# Designing a minibinder for a Caulobacter copper-binding protein

The target is a copper-binding protein from an unclassified Caulobacter.

Target sequence: MRAPLPFAALAAFLALSPPAVSAQAQGGEWSSAQTIEIQLSNYKFEPNTITMRRGQPYRLHLVSTGDHSFSSPKFFAAAQIAPQDAAMVTGGKIEVDKGAPRDVLLIPQQVGTYEFHCTHFMHAPMGMSGHITVQ

Starting minibinder: SMTYGELLARDLLRFRDAAQRGDLETARRQYRLHRRHYAEALRARAAGREPEYAMSPRDFKDARDHAEFMRDYLRRQ

A model of the two together, with the target as the first chain:
């Protein structure tokens, strides 16, 4: 019964390109990214409630009128981040300085609700927080 | 005992809570306490007494900005 071995030769096709790596290496998935803009100010995110769909590409566009951060370690750990943007996400956090917008391309990989907040002194207790629902 | 960082945090939250309920007398008192504690934190820093204030250089900037926020809020009342 040697006919199944031609299908096993398709296994070499699977060994060449892990799905997640192929997705990151192809520019096409990023070209369909939906932009989500978040405004950072003293002391809030607008919007502070965000919905995403698992497996869909997004461009997270962060714009700030002060020096703030966007911290969501569990969300970023549960997302595929475009390689060109990975360095911007340090310790699950993006620093967003006044007048210096940030863009991060990502694909959420896990359904869930993920909190985000500013890490600057007292900003989160003052209400600078929100959540992302991935569904 | 509380560090100056902890006192500044408490002053700010008590200001917010008082302002949200319209208690401007309490809000002004918390603003004055915050100014006092900030001045004390600066003195502790100048003396090298880091455990007393427990604040980074960025925390000092943020605390000054909080004082400006409280002042500007009270001016609009």
């Amino acid at each position: 019964m040697r006919a199944p071995l031609p299908f096993a030769a398709l296994a070499a096709f699977l060994a060449l390109s892990p799905p997640a790596v192929s997705a990151q290496a192809q520019g096409g998935e990023w070209s369909s990214a939906q932009t989500i803009e978040i405004q950072l100010s003293n002391y809030k995110f607008e919007p502070n409630t965000i919905t995403m769909r698992r497996g869909q590409p997004y461009r997270l566009h962060l714009v700030s009128t002060g020096d703030h951060s966007f911290s969501s370690p569990k969300f970023f750990a549960a997302a595929q981040i475009a390689p060109q943007d990975a360095a911007m996400v340090t310790g699950g956090k993006i620093e967003v300085d006044k007048g210096a917008p940030r863009d991060v391309l990502l694909i959420p990989q896990q359904v869930g609700t993920y909190e985000f907040h500013c890490t600057h002194f007292m900003h989160a207790p003052m209400g600078m927080s929100g959540h992302i629902t991935v569904q | 005992s509380m560090t100056y960082g902890e006192l500044l945090a408490r002053d700010l939250l008590r200001f917010r809570d008082a302002a949200q309920r319209g208690d401007l007398e309490t809000a002004r008192r918390q603003y004055r306490l915050h100014r006092r504690h900030y001045a004390e934190a600066l003195r502790a820093r100048a003396a090298g007494r880091e455990p007393e204030y427990a604040m980074s250089p960025r925390d000092f900037k943020d605390a000054r900005d909080h004082a400006e926020f409280m002042r500007d809020y009270l001016r609009r009342q």

Every structure and outcome described here is a model prediction, not an experimental result.

## The surface around the target's Phe121

The first candidate carries G5R, a predicted gain for binding over the starting design. In the binder's first helix, Gly5 only grazes the target's Phe121, whereas arginine packs against the ring, as the binder's Leu8 and Ala9 now also do. Fuller coverage of this aromatic side chain probably accounts for the gain. The candidate becomes the current lead.

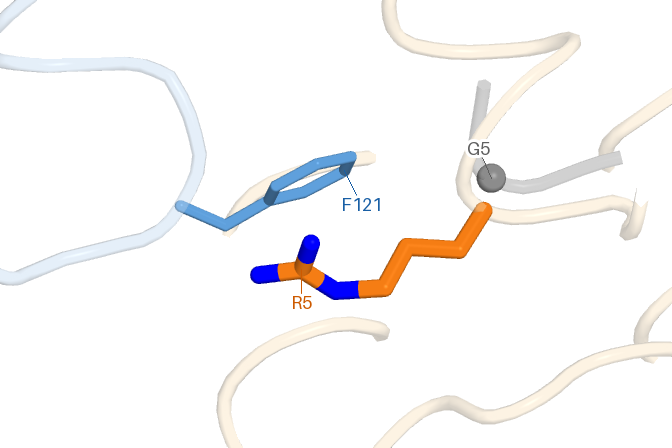
G5R beside the target's Phe121, with the old side chain in gray, the new one in orange and the target in blue. Each close-up shows one of several predicted models, with close polar atoms joined by dashes; a bond that most other predictions lack is treated as absent in the text.

Next to the current lead, a candidate combining A9V and D59N is predicted to bind far worse. In the lead, Ala9 rests against the target's Phe121 and Met122, and Asp59, in the third helix, also meets Phe121. The variant has no reliable pose, so neither change can be singled out, and both are dropped.

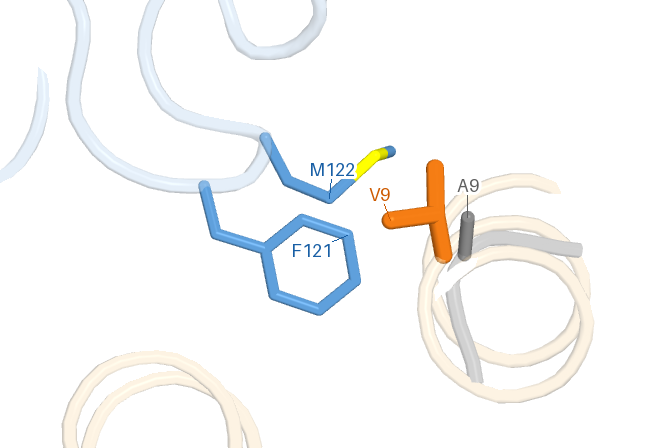
A9V with the target's Phe121 and Met122, the variant laid onto the earlier design's pose.

As far as modelled binding goes, A63I is detrimental. Isoleucine in the third helix packs on the target's Phe121, which alanine only brushes. However, the binder's Leu8 and Ala9 lose that ring, and Arg58 loses its hydrogen bond to the target's His120. The branched side chain may crowd the site, and alanine stays.

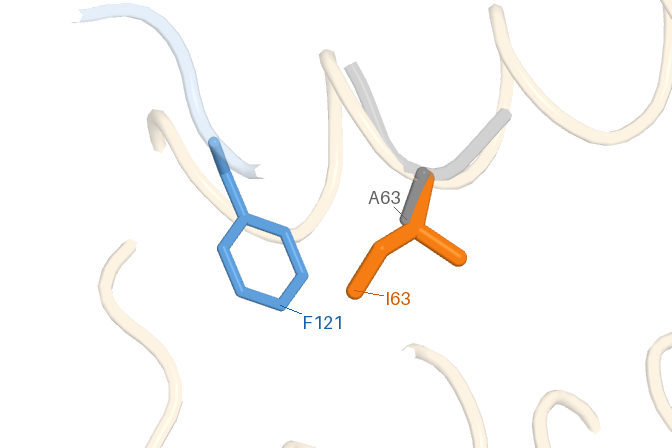
A63I beside the target's Phe121.

## The third helix and the loop before it

The prediction for P51E together with P57D is a gain in binding. Neither position 51, in a loop, nor position 57, in the third helix, touches the target consistently before or after, and the binder's Leu8 even loses contact with the target's Phe121. The contacts do not explain the result. Both changes pass into the current lead, with neither credited alone.

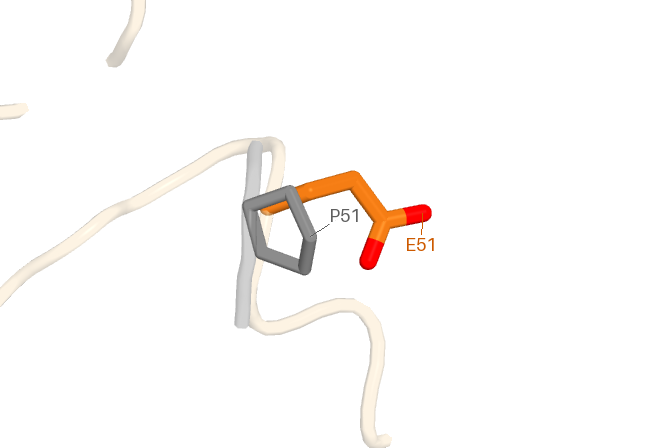
P51E, with no target residue close enough to be drawn.

With R58Q, the binder is expected to perform like the current lead. Arg58 forms a salt bridge with the target's Glu95 and a hydrogen bond to its His120, while glutamine scarcely reaches His120. The binder's Asp62 switches its hydrogen bond from the target's His123 to His120, perhaps compensating, and Phe69 leaves the target's Met126. The change is not kept.

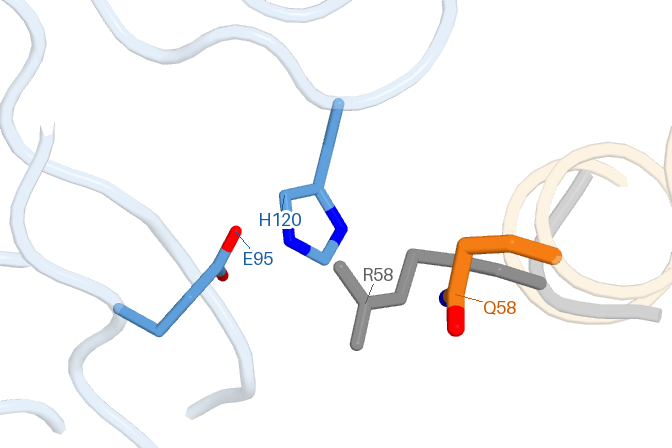
R58Q with the target's Glu95 and His120.

The D65L candidate is predicted to bind about the same. Asp65 lies just within reach of the target's Tyr43, and leucine finds no lasting contact, so the added hydrophobic surface seems to go unused. The binder's His66 gains a hydrogen bond to Tyr43 but stops packing on the target's Phe121. Aspartate is retained.

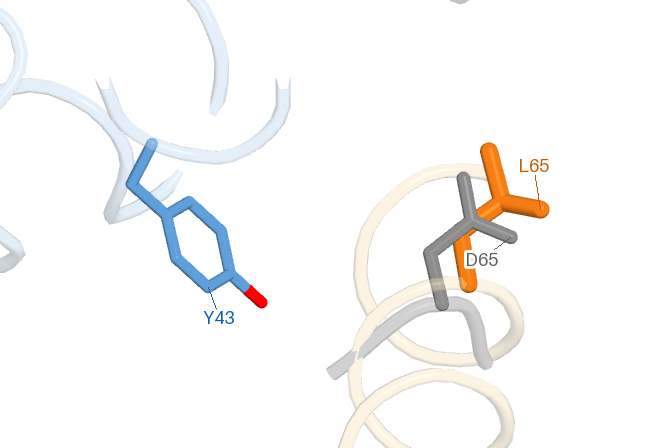
D65L near the target's Tyr43.

## The target's methionines and Tyr43

L12Y is a loss for computed binding. Leucine and tyrosine at this first-helix position both pack on the target's Met122 and Met126. With tyrosine, the binder's Arg16 loses contact with Met126 and His66 gains it. A rigid ring may fit less comfortably against the methionines, and the lead keeps leucine.

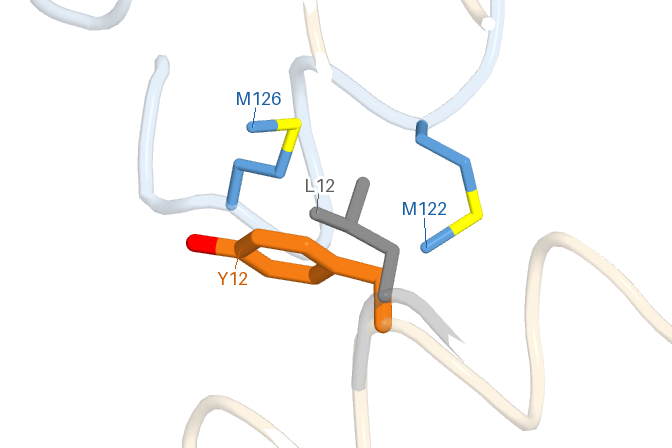
L12Y with the target's Met122 and Met126.

Compared with the current lead, the H66N candidate is predicted to bind better. His66 packs on the target's Tyr43, Phe121 and Met122 and hydrogen-bonds to the Phe121 backbone. Asparagine keeps that bond and trades the packing for hydrogen bonds to the target's Tyr43 and His123, suggesting that a short amide suits these polar partners.

Nearby, the binder's Asp62 shifts from His123 to the target's His120, Arg58 gives up its bond to His120, and Leu8 returns to Phe121 as Asp59 leaves it. This candidate becomes the current lead.

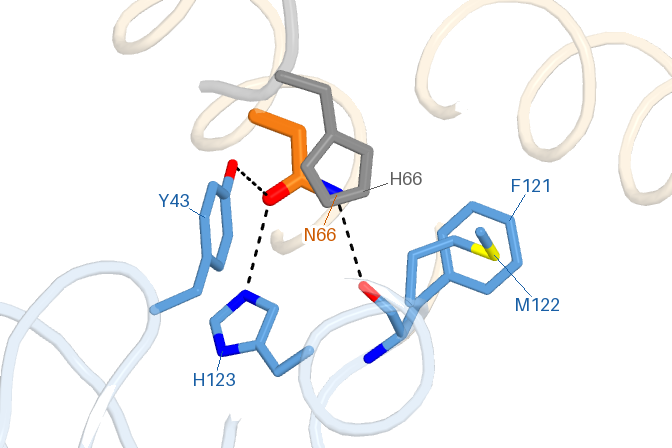
H66N among the target's Tyr43, Phe121, Met122 and His123.

For predicted binding, F69Y is neutral. Either ring, further along the third helix, packs on the target's Asn42 and Tyr43, and the added hydroxyl finds no partner on the target. Phenylalanine stays.

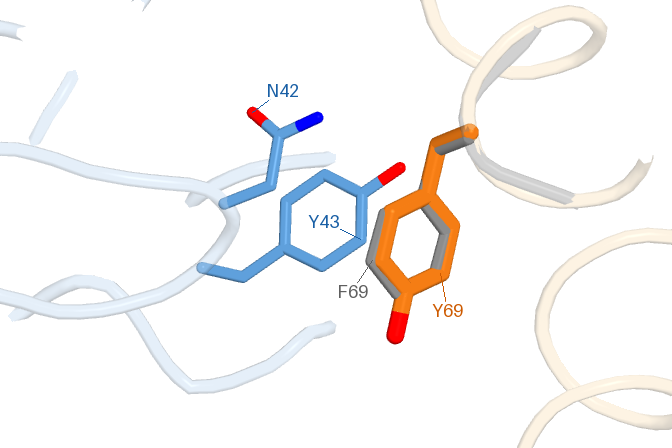
F69Y with the target's Asn42 and Tyr43.

The computed effect of N66M on binding is a loss. Methionine packs on the target's Tyr43, Met122, His123 and Met126 but makes none of asparagine's hydrogen bonds. The binder's Asp62 also loses the target's His120, and Ala63 loses Phe121. Broad packing apparently cannot replace the polar network, and the change is discarded.

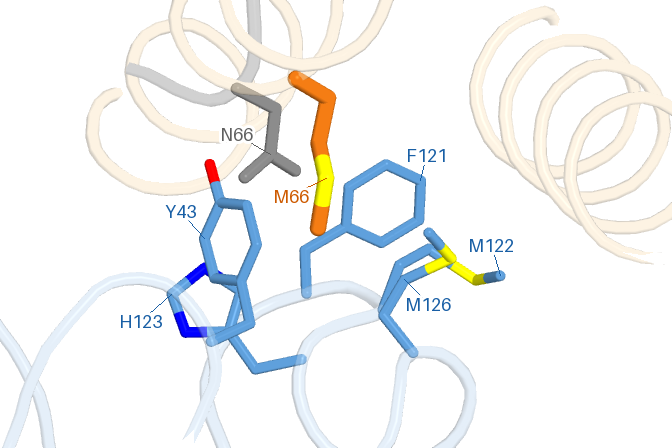
N66M among the target's Tyr43, Phe121, Met122, His123 and Met126.

## The target's histidines and Asn42

With D62E, the binder is predicted to fall far below the current lead. Like aspartate, glutamate hydrogen-bonds to the target's His120 and packs on His120 and Phe121, but it exchanges the bond to the Phe121 backbone for one to His123. The binder's Leu8 and Ala63 also lose Phe121. The charge is unchanged, so the extra length is the likely problem, and aspartate remains.

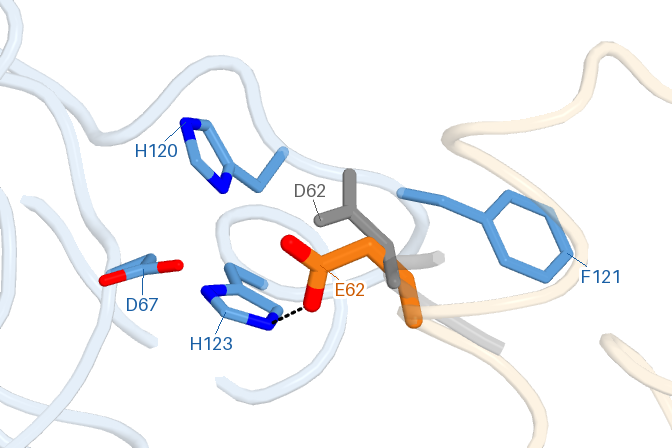
D62E with the target's Asp67, His120, Phe121 and His123.

The F69E candidate is expected to bind about as well as the current lead. Glutamate preserves the packing on the target's Asn42 and Tyr43 and adds a hydrogen bond to Asn42. An aromatic ring therefore seems unnecessary here, although the change is not adopted.

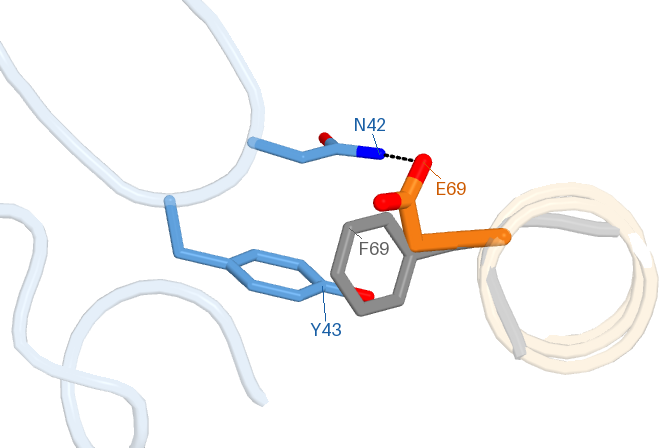
F69E with the target's Asn42 and Tyr43.

## The first helix against the target's methionines

L12W is a predicted loss for binding. Tryptophan keeps leucine's contacts with the target's Met122 and Met126 and also reaches Tyr43. No lost contact explains the result, though together with L12Y it suggests that bulky rings fit poorly. Leucine is kept.

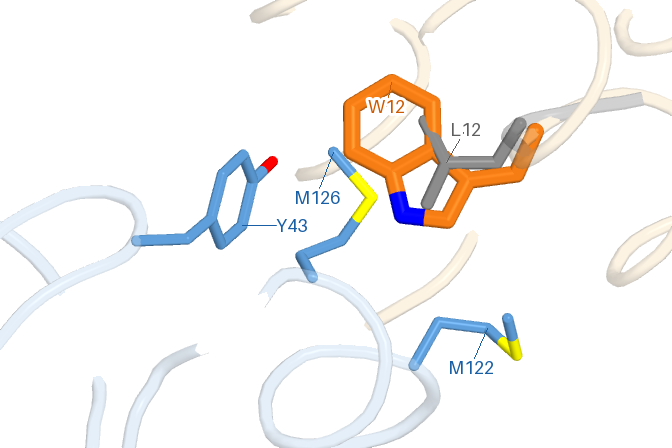
L12W with the target's Tyr43, Met122 and Met126.

Next to the current lead, the L12M candidate is modelled to bind equally well. Methionine touches the same target residues as tryptophan, including Tyr43, so its slimmer, flexible shape probably makes the difference between them. The lead is unchanged.

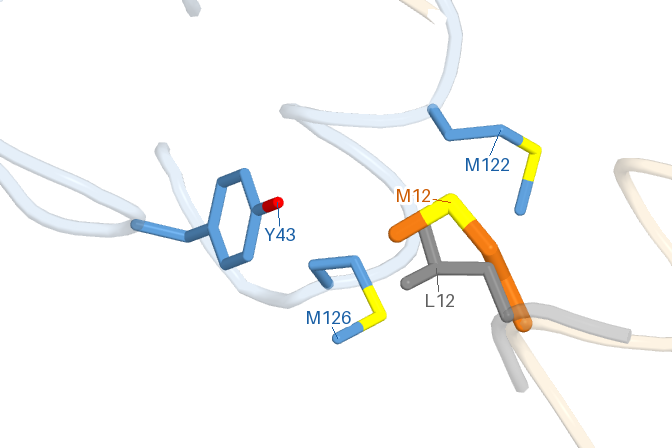
L12M with the target's Tyr43, Met122 and Met126.

In terms of predicted binding, L8Q combined with L13Y is severely detrimental. Gln8 still packs on the target's Phe121, but offers it a more polar surface than leucine does. At position 13, leucine's contact with the target's Met122 gives way to tyrosine's with Pro125. Either change could weaken the hydrophobic packing, and neither is kept.

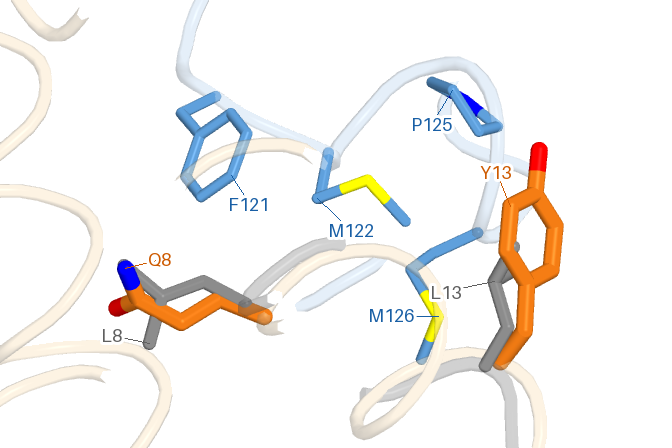
L8Q and L13Y with the target's Phe121, Met122, Pro125 and Met126.

## Polar and charged contacts of the third helix

The prediction for N66Q is a loss of binding. Glutamine keeps the bond to the target's Phe121 backbone and packs on that residue, but lacks asparagine's bonds to Tyr43 and His123. The binder's Asp62 moves from the target's His120 back to His123, and Ala63 leaves Phe121, while Arg58 and Asp59 regain their earlier contacts. The longer amide appears misplaced, so asparagine stays.

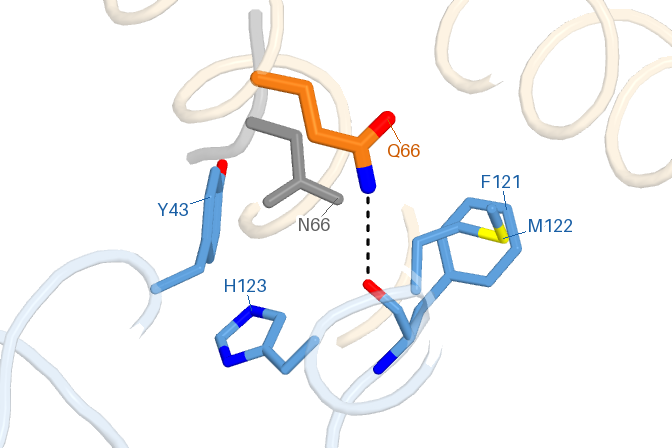
N66Q among the target's Tyr43, Phe121, Met122 and His123.

With L13Y and K61R, the binder is expected to underperform the current lead. Tyr13 this time keeps the target's Met122 while adding Pro125, but Arg61 fails to maintain the salt bridge that lysine makes with the target's Asp67. Tyr13 appears in both weakened pairs, yet is never tested alone, so the cause remains open. Both changes are dropped.

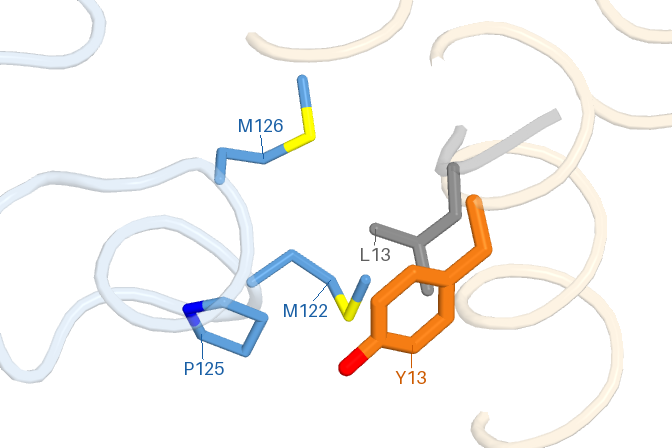
L13Y with the target's Met122, Pro125 and Met126.

The R58L candidate is predicted to bind about the same. Leucine forfeits the salt bridge with the target's Glu95 and only skims His120. As with glutamine, the bridge appears dispensable, and the lead stands.

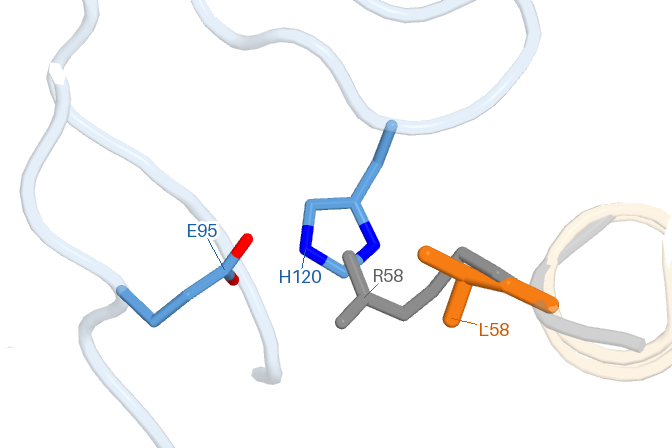
R58L with the target's Glu95 and His120.

## What the target asks of a binder

The best design carries G5R, P51E, P57D and H66N. It has a confidently modelled interface and is predicted to bind far better than the starting design.

Final sequence: SMTYRELLARDLLRFRDAAQRGDLETARRQYRLHRRHYAEALRARAAGREEEYAMSDRDFKDARDNAEFMRDYLRRQ

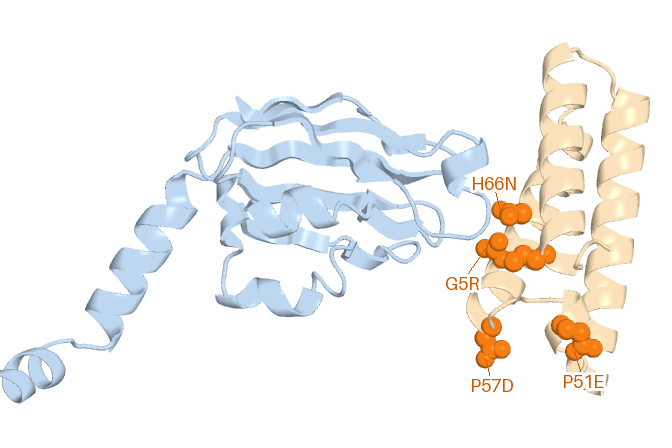
The final complex, with the target in pale blue, the binder in pale orange and side chains that differ from the start as orange spheres.

The predictions favor a binder that surrounds the target's Phe121, here with Arg5, Leu8, Asp62 and a small Ala63. The target's Met122 and Met126 are covered by Ala9, Leu12, Leu13 and Arg16, the last also hydrogen-bonding to the target's Pro125 backbone. Position 12 accepts leucine or methionine.

The clearest preference is for short polar side chains at binder positions 62 and 66. Asp62 and Asn66 both hydrogen-bond to the target's Phe121 backbone, and between them engage its Tyr43, His120 and His123. Positions 58, 65 and 69 tolerate quite different chemistry, while Glu51 and Asp57 are favored as a pair without steady target contact.

The predictions argue against longer side chains at 62 and 66, isoleucine at 63 and aromatic rings at 12. They also disfavor A9V with D59N, and L13Y with either L8Q or K61R, although these changes can be judged only in combination.